Researcher: The target is an RNA polymerase sigma24 factor from Saccharothrix, or possibly one domain of it, and the design is a 64-residue minibinder with three helices.

Target sequence: MRSDPGSPEGFAEFVAERSDSLVRAAWLLTGDEHKAEDLVQVALVRLWERWSKVDEPGAYARRVLYTTYVTWWRRRWRAETPSAAVPDTVTRDDVAGDAVVRLAVRARLARLSSRQRAVVVLRYFEDCSVEEAARALGCSTGSIKTHTSRALAVLREDAVLRTLMEEGVVL

Starting binder: SSEEDEEIARRLLERLKANPKNAEKARRAERIYKREKKEAKEDGDDDPEGLAFGFAIFLLLSVA

Where does the binder sit?

Modeller: On a mostly helical site, where the target's Y124, F125, L152, L155 and M165 offer a hydrophobic surface bordered by the charged R123, D127 and R156. Every structure and effect on binding here is computed, not measured.

Researcher: Each step mutates the baseline, the best design so far. Binder E39, in helix 2, only grazes target R123 and S129. Is complex formation favoured or disfavoured by E39A?

Modeller: Neither; predicted formation is unaffected, so the baseline stays. The alanine has no lasting target contact, and binder L12 loses its packing against target M165. The glutamate probably contributes little.

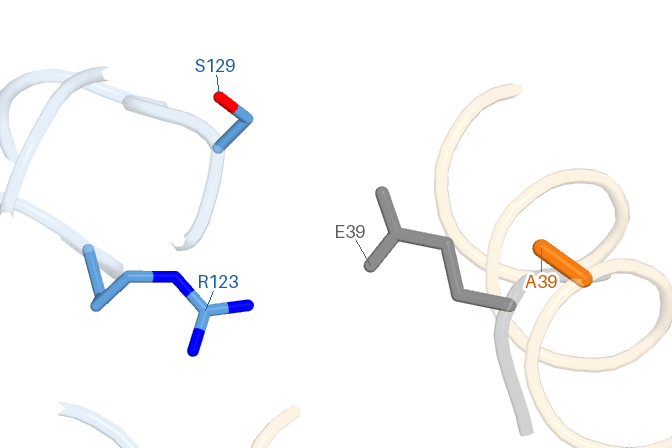
E39A near target R123 and S129, with the old side chain in gray, the new one in orange and target residues in blue. Dashes in these pictures mark polar contacts in a single prediction; a bond that most other predictions lack is treated as absent in the text.

Researcher: Binder L61, in helix 3, rests against target Y124 and F125. Suppose someone swaps in L61F. Is that an upgrade for binding?

Modeller: No, the prediction is more of a wash, and leucine stays. Phenylalanine keeps those partners and also reaches target V105, L109 and V120. Leucine may already cover the useful part of this patch.

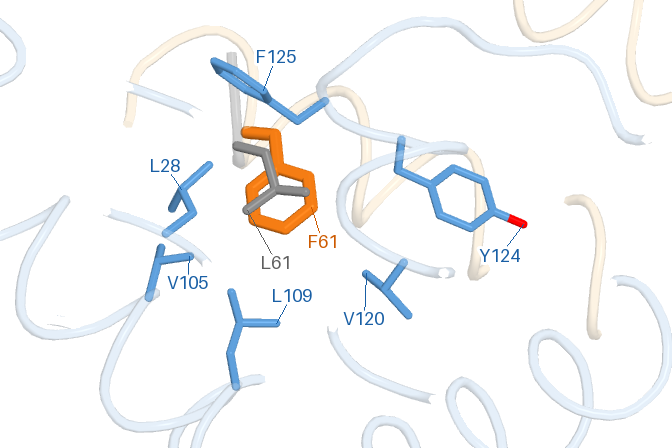
L61F among target L28, V105, L109, V120, Y124 and F125.

Researcher: In helix 2, binder R35 hydrogen-bonds to the backbone of target D127 and C128, but lies near the like-charged target R123. Is R35E likely to make the binder stickier?

Modeller: No, predicted binding is unchanged, so it is not kept. The glutamate finds no steady partner. Elsewhere, binder K21 gains a salt bridge to target D98, and binder L12 leaves target M165. Relief of repulsion may offset the lost hydrogen bonds.

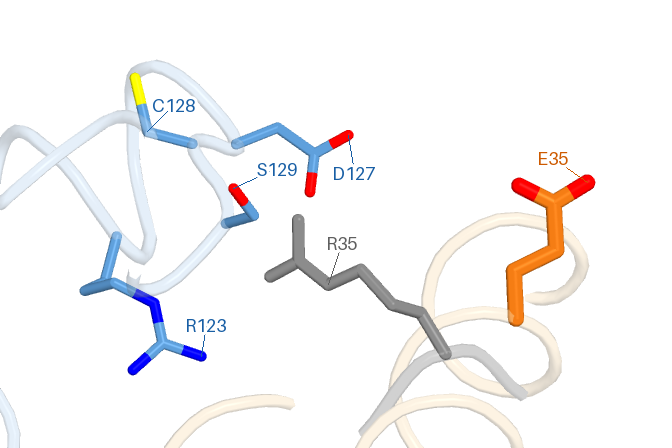
R35E beside target R123, D127, C128 and S129.

Researcher: Binder L12, in helix 1, leans on target M165. Does L12I favour or disfavour the complex?

Modeller: Neither, as modelled, and the starting design remains the baseline. The isoleucine cannot be placed reliably, so contacts do not explain the result.

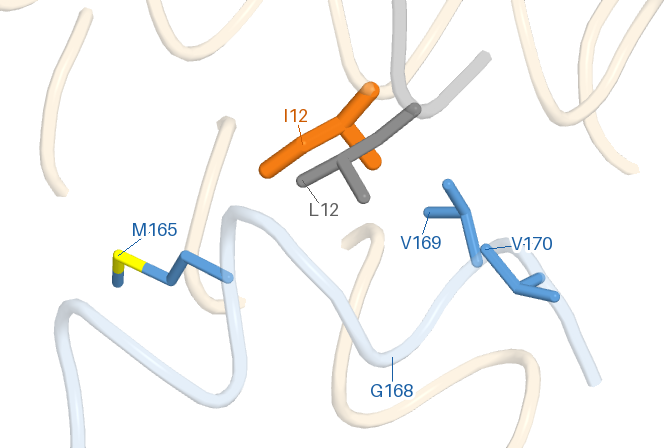
L12I with target M165, G168, V169 and V170.

Researcher: Binder I57, in helix 3, sits against target L155, L161 and M165. Would I57L be an upgrade?

Modeller: Yes, a predicted upgrade, and it becomes the baseline. Leucine keeps target L155 and M165 and meets Y124 in place of L161. The side chains are the same size, so moving the branch away from the backbone probably improves the fit. Leucine also tends to suit a helix better.

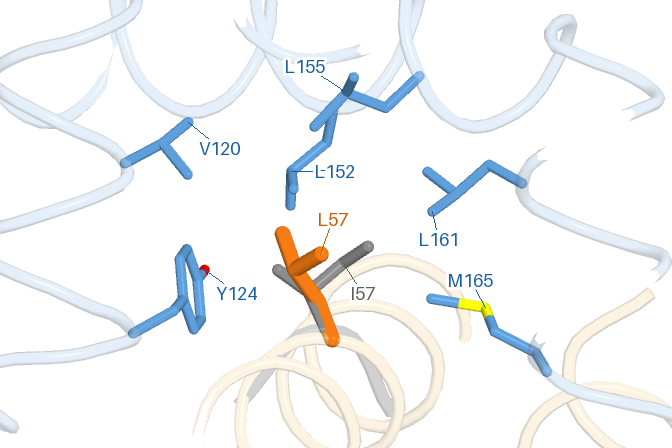
I57L among target V120, Y124, L152, L155, L161 and M165.

Researcher: In helix 1, binder D5 forms a salt bridge with target R156, and binder L12 now just brushes target M165. In helix 3, binder L60 contacts target V105 and M165. Is D5K+L12V+L60R likely to make the binder stickier?

Modeller: No, it is predicted to be far less sticky, and is dropped. None of the new residues has a dependable placement. Lysine could repel target R156, and arginine could force a charge into a hydrophobic contact, but the mutations' effects cannot be separated.

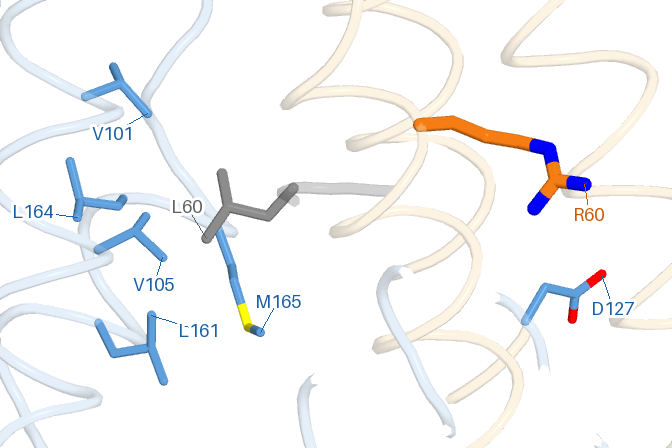
L60R, with the variant laid onto the earlier design's pose, near target V101, V105, L161, L164 and M165.

Researcher: Binder L57 nestles against target Y124, L155 and M165. Is complex formation favoured or disfavoured by L57W?

Modeller: Disfavoured, according to the prediction, so leucine stays. Where the tryptophan sits is uncertain, but its ring system may be too bulky for a space that accepts isoleucine and prefers leucine.

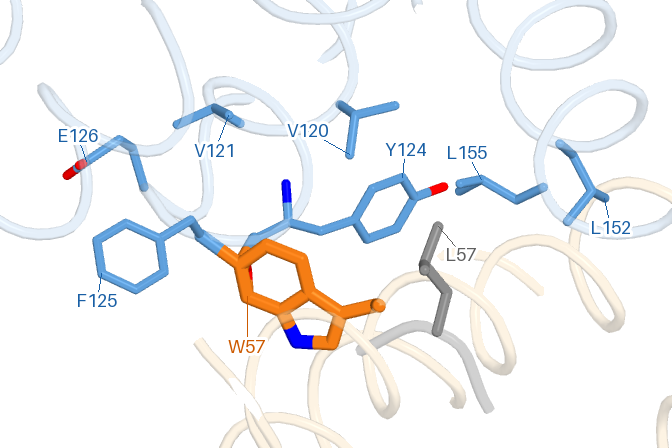
L57W with target V120, V121, Y124, F125, L152 and L155.

Researcher: Binder R15, in helix 1, hydrogen-bonds to the backbone of target M165 and touches target V169. Binder L12 skims M165, while binder L57 meets target Y124, L155 and M165. Suppose someone swaps in L12F+R15L+L57E. An upgrade?

Modeller: No, a large predicted downgrade, and the baseline holds. The new contacts are too uncertain to describe. Burying glutamate on a hydrophobic surface is a plausible cost, though losing the arginine's hydrogen bond or enlarging position 12 could also matter.

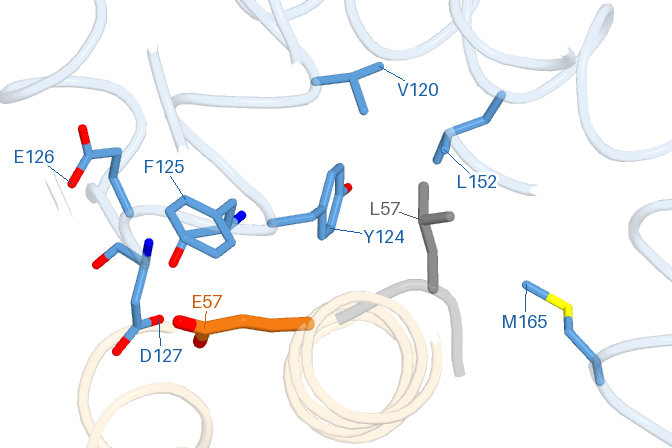
L57E, with the variant laid onto the earlier design's pose, near target V120, Y124, F125, L152 and M165.

Researcher: Binder F58, in helix 3, lies against target Y124 and D127. Is F58R likely to make the binder stickier?

Modeller: Yes, far stickier in the prediction, and it joins the baseline. Arginine still packs against target Y124, and adds a salt bridge to D127 and a hydrogen bond to the backbone of R123. Binder R28 also pairs with D127, while binder A64 loses contact with target R102. Arginine's long stem and charged tip seem to suit this border between aromatic and acidic surface, despite the positive charge of R123 nearby.

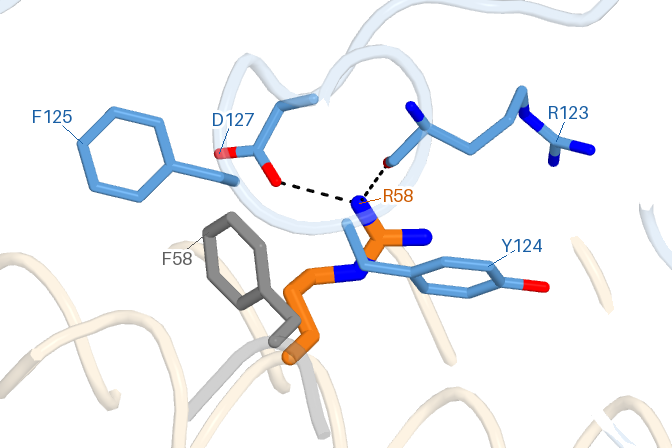
F58R beside target R123, Y124, F125 and D127.

Researcher: Binder D5 pairs with target R156, and binder G50, in helix 3, hardly reaches target L152 and R156. At the binder's tail, A64 touches target V105 and makes a backbone hydrogen bond to target R24. Does D5W+G50E+A64I favour or disfavour the complex?

Modeller: It is computed to favour it, and all three are carried forward. Tryptophan lies against target R156, R162 and M165. Glutamate hydrogen-bonds to target S149 and packs against it and L152. Isoleucine keeps the alanine's contacts and adds target L28, R102 and F125. Elsewhere, binder L12 and R58 gain packing against target M165 and D127 respectively, while binder L57 and L60 lose target L155 and L161. Larger side chains may fill unused space, but no single mutation can take the credit.

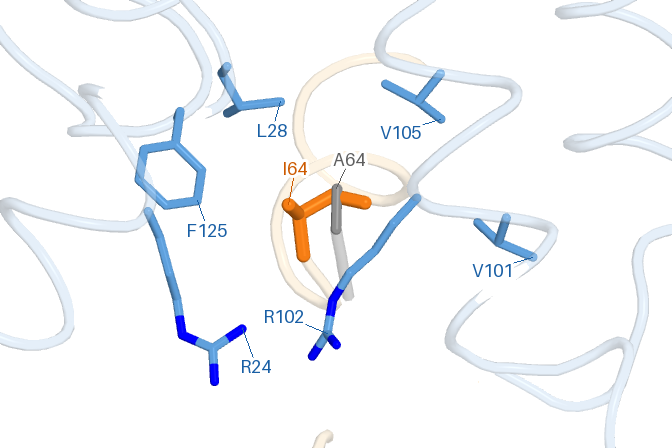
A64I among target R24, L28, V101, R102, V105 and F125.

Researcher: With binder W5 spread over target R156, R162 and M165, would W5E be an upgrade?

Modeller: No, it is modelled as a wash, and tryptophan stays. Glutamate forms a salt bridge with target R162. Binder L60 regains target L161, and binder E49 loses its packing against target R156. The large ring appears dispensable.

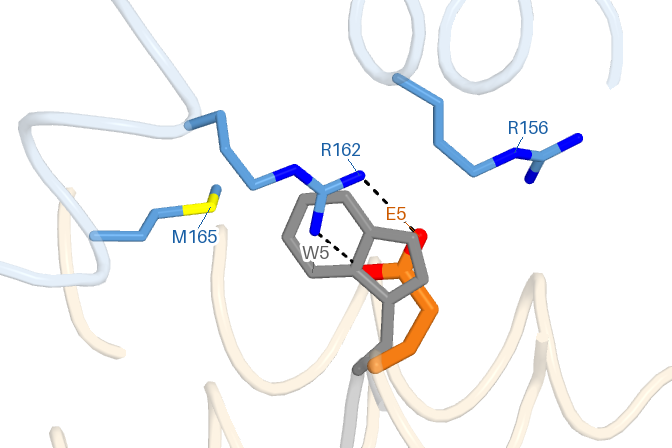
W5E near target R156, R162 and M165.

Researcher: Binder S2, at the start of helix 1, has no persistent contact with the target. Is S2A likely to make the binder stickier?

Modeller: No, binding is expected to be unchanged, and serine stays. Alanine is equally detached, which probably explains the result. Binder K25 comes near the like-charged target R24 without evident cost.

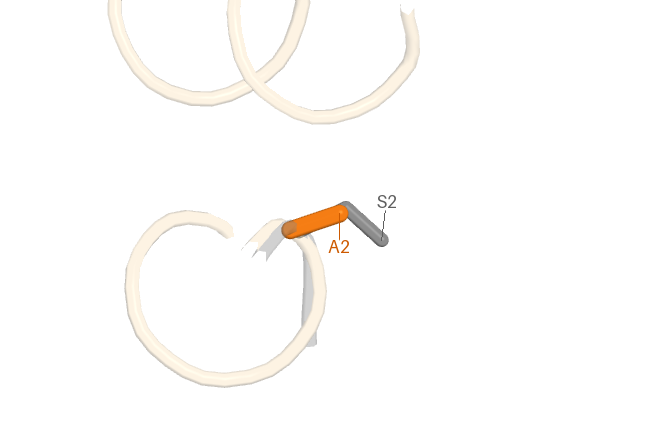
S2A, with no target residue close enough to be drawn.

Researcher: Back at binder W5, against target R156, R162 and M165, is complex formation favoured or disfavoured by W5S?

Modeller: Neither, by prediction, so the baseline stands. Serine only grazes target R156. Since so small a residue does about as well, the earlier triple mutation probably owes more to position 50, position 64 or both.

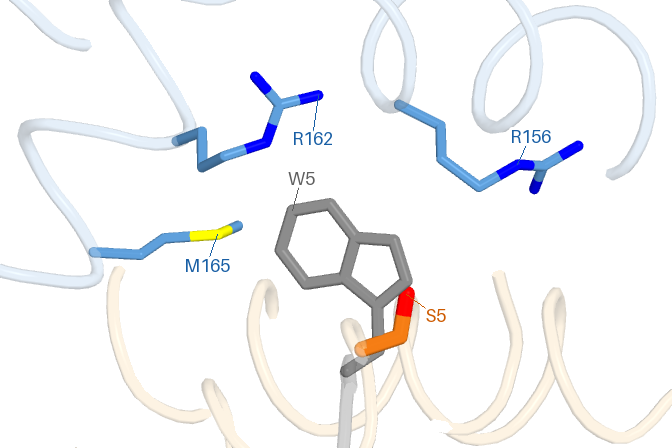
W5S near target R156, R162 and M165.

Researcher: Binder L16, in helix 1, has no regular partner on the target. Suppose someone swaps in L16M. Is that an upgrade?

Modeller: No, the computed result is about level, and leucine stays. Methionine finds no steady partner either, so the position seems peripheral. Binder I64 gains target V101 but loses target F125 and the hydrogen bond to R24.

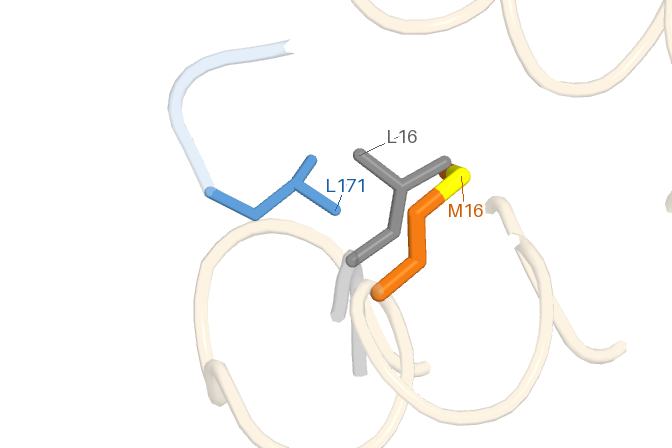
L16M with target L171.

Researcher: Binder F53, in helix 3, presses against target L152, L155, R156 and M165. Is F53H likely to make the binder stickier?

Modeller: No, modelled binding is much the same, and phenylalanine is retained. Histidine loses target M165 but keeps the rest. A flat ring may be enough here, even a more polar one.

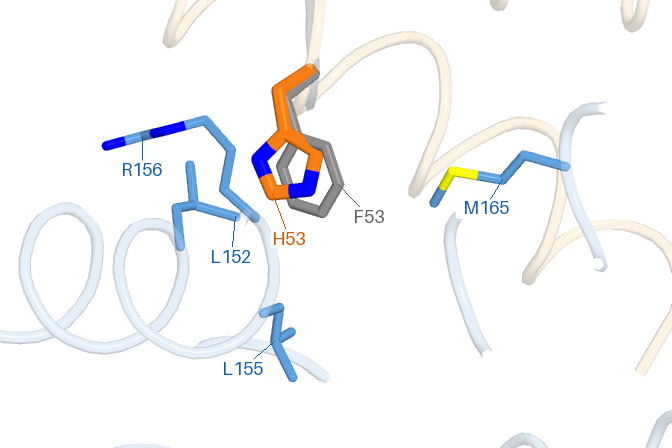
F53H among target L152, L155, R156 and M165.

Researcher: Binder I8, in helix 1, contacts target R162, M165 and E166. Binder E50 engages target S149 and L152, and binder R58 meets target R123, Y124 and D127. Does I8D+E50G+R58I favour or disfavour the complex?

Modeller: It is predicted to disfavour it, and is set aside. Aspartate trades the packing for a salt bridge to target R162, glycine just brushes target R156, and isoleucine keeps only target Y124. Binder R28 exchanges its salt bridge with target D127 for a hydrogen bond to the backbone of F125. Binder R15 shifts its hydrogen bonding from the backbone of target M165 and E166 to that of E167, and binder L16 meets target V170. Losing the charge pairing at D127 is a likely cost, given F58R, but the other mutations may share the blame.

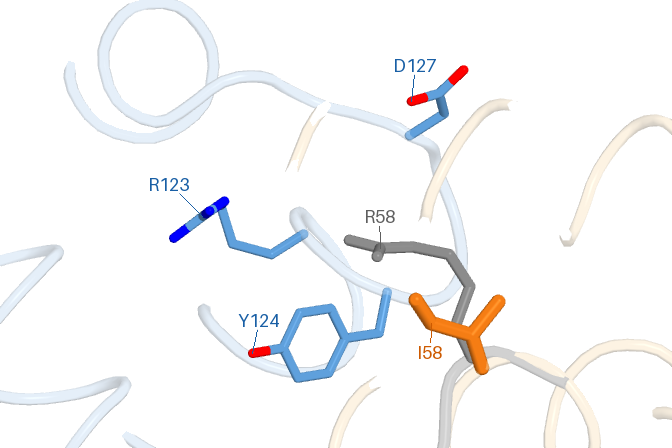
R58I beside target R123, Y124 and D127.

Researcher: Taking binder I8 alone, packed against target R162, M165 and E166, is I8Q likely to make the binder stickier?

Modeller: No, predicted binding is about the same, so isoleucine stays. Glutamine still touches target E166 and hydrogen-bonds to the backbone of R162, which may make up for the lost hydrophobic contact.

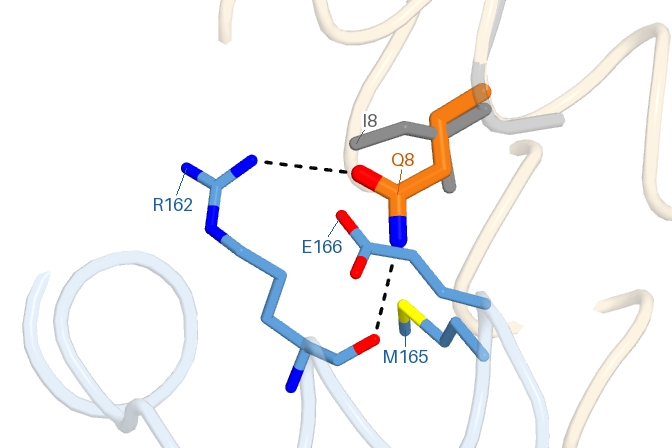
I8Q near target R162, M165 and E166.

Researcher: Binder N22, in helix 2, hydrogen-bonds to the backbone of target L171. Would N22Y be an upgrade?

Modeller: No, a predicted wash, and it is not kept. Tyrosine rests against L171 and hydrogen-bonds to target D98, apparently an even trade.

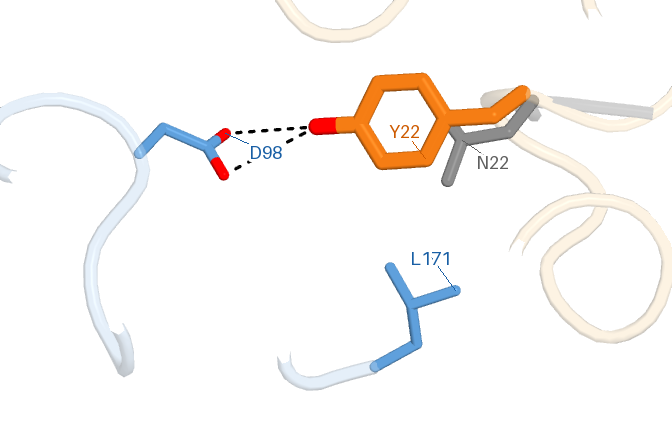
N22Y with target D98 and L171.

Researcher: Which design comes out best overall?

Modeller: The one carrying D5W+G50E+I57L+F58R+A64I. It is predicted to bind far better than the start, and its interface is modelled with confidence.

Final binder: SSEEWEEIARRLLERLKANPKNAEKARRAERIYKREKKEAKEDGDDDPEELAFGFALRLLLSVI

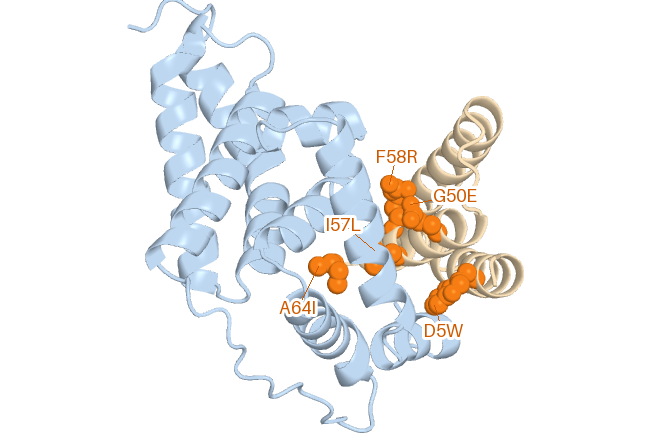
The whole final complex, with the target in pale blue, the binder in pale orange and side chains that differ from the start as orange spheres.

Researcher: What does this target want from a binder?

Modeller: The predictions favour an interface carried by binder helix 3. The clearest preferences are leucine at 57, against target Y124 and M165, and arginine at 58, which packs against Y124 and pairs with target D127 alongside binder R28. Around them, a ring at 53 and leucines at 60 and 61 cover the hydrophobic surface, with phenylalanine also tolerated at 61. Glutamate at 50, facing target S149, and isoleucine at 64, facing target L28 and V105, are favoured only as part of a group. Binder positions 2, 5, 8, 16, 22, 35 and 39 each accept substitution with little predicted effect.

The predictions argue against bulky tryptophan at 57. Less certainly, because the evidence comes from combined mutations, they argue against charges at 57 or 60 and against giving up the polar contacts at 50 and 58. They also give no reason to chase extra contact for its own sake, since a larger side chain can touch more of the target without improving computed binding.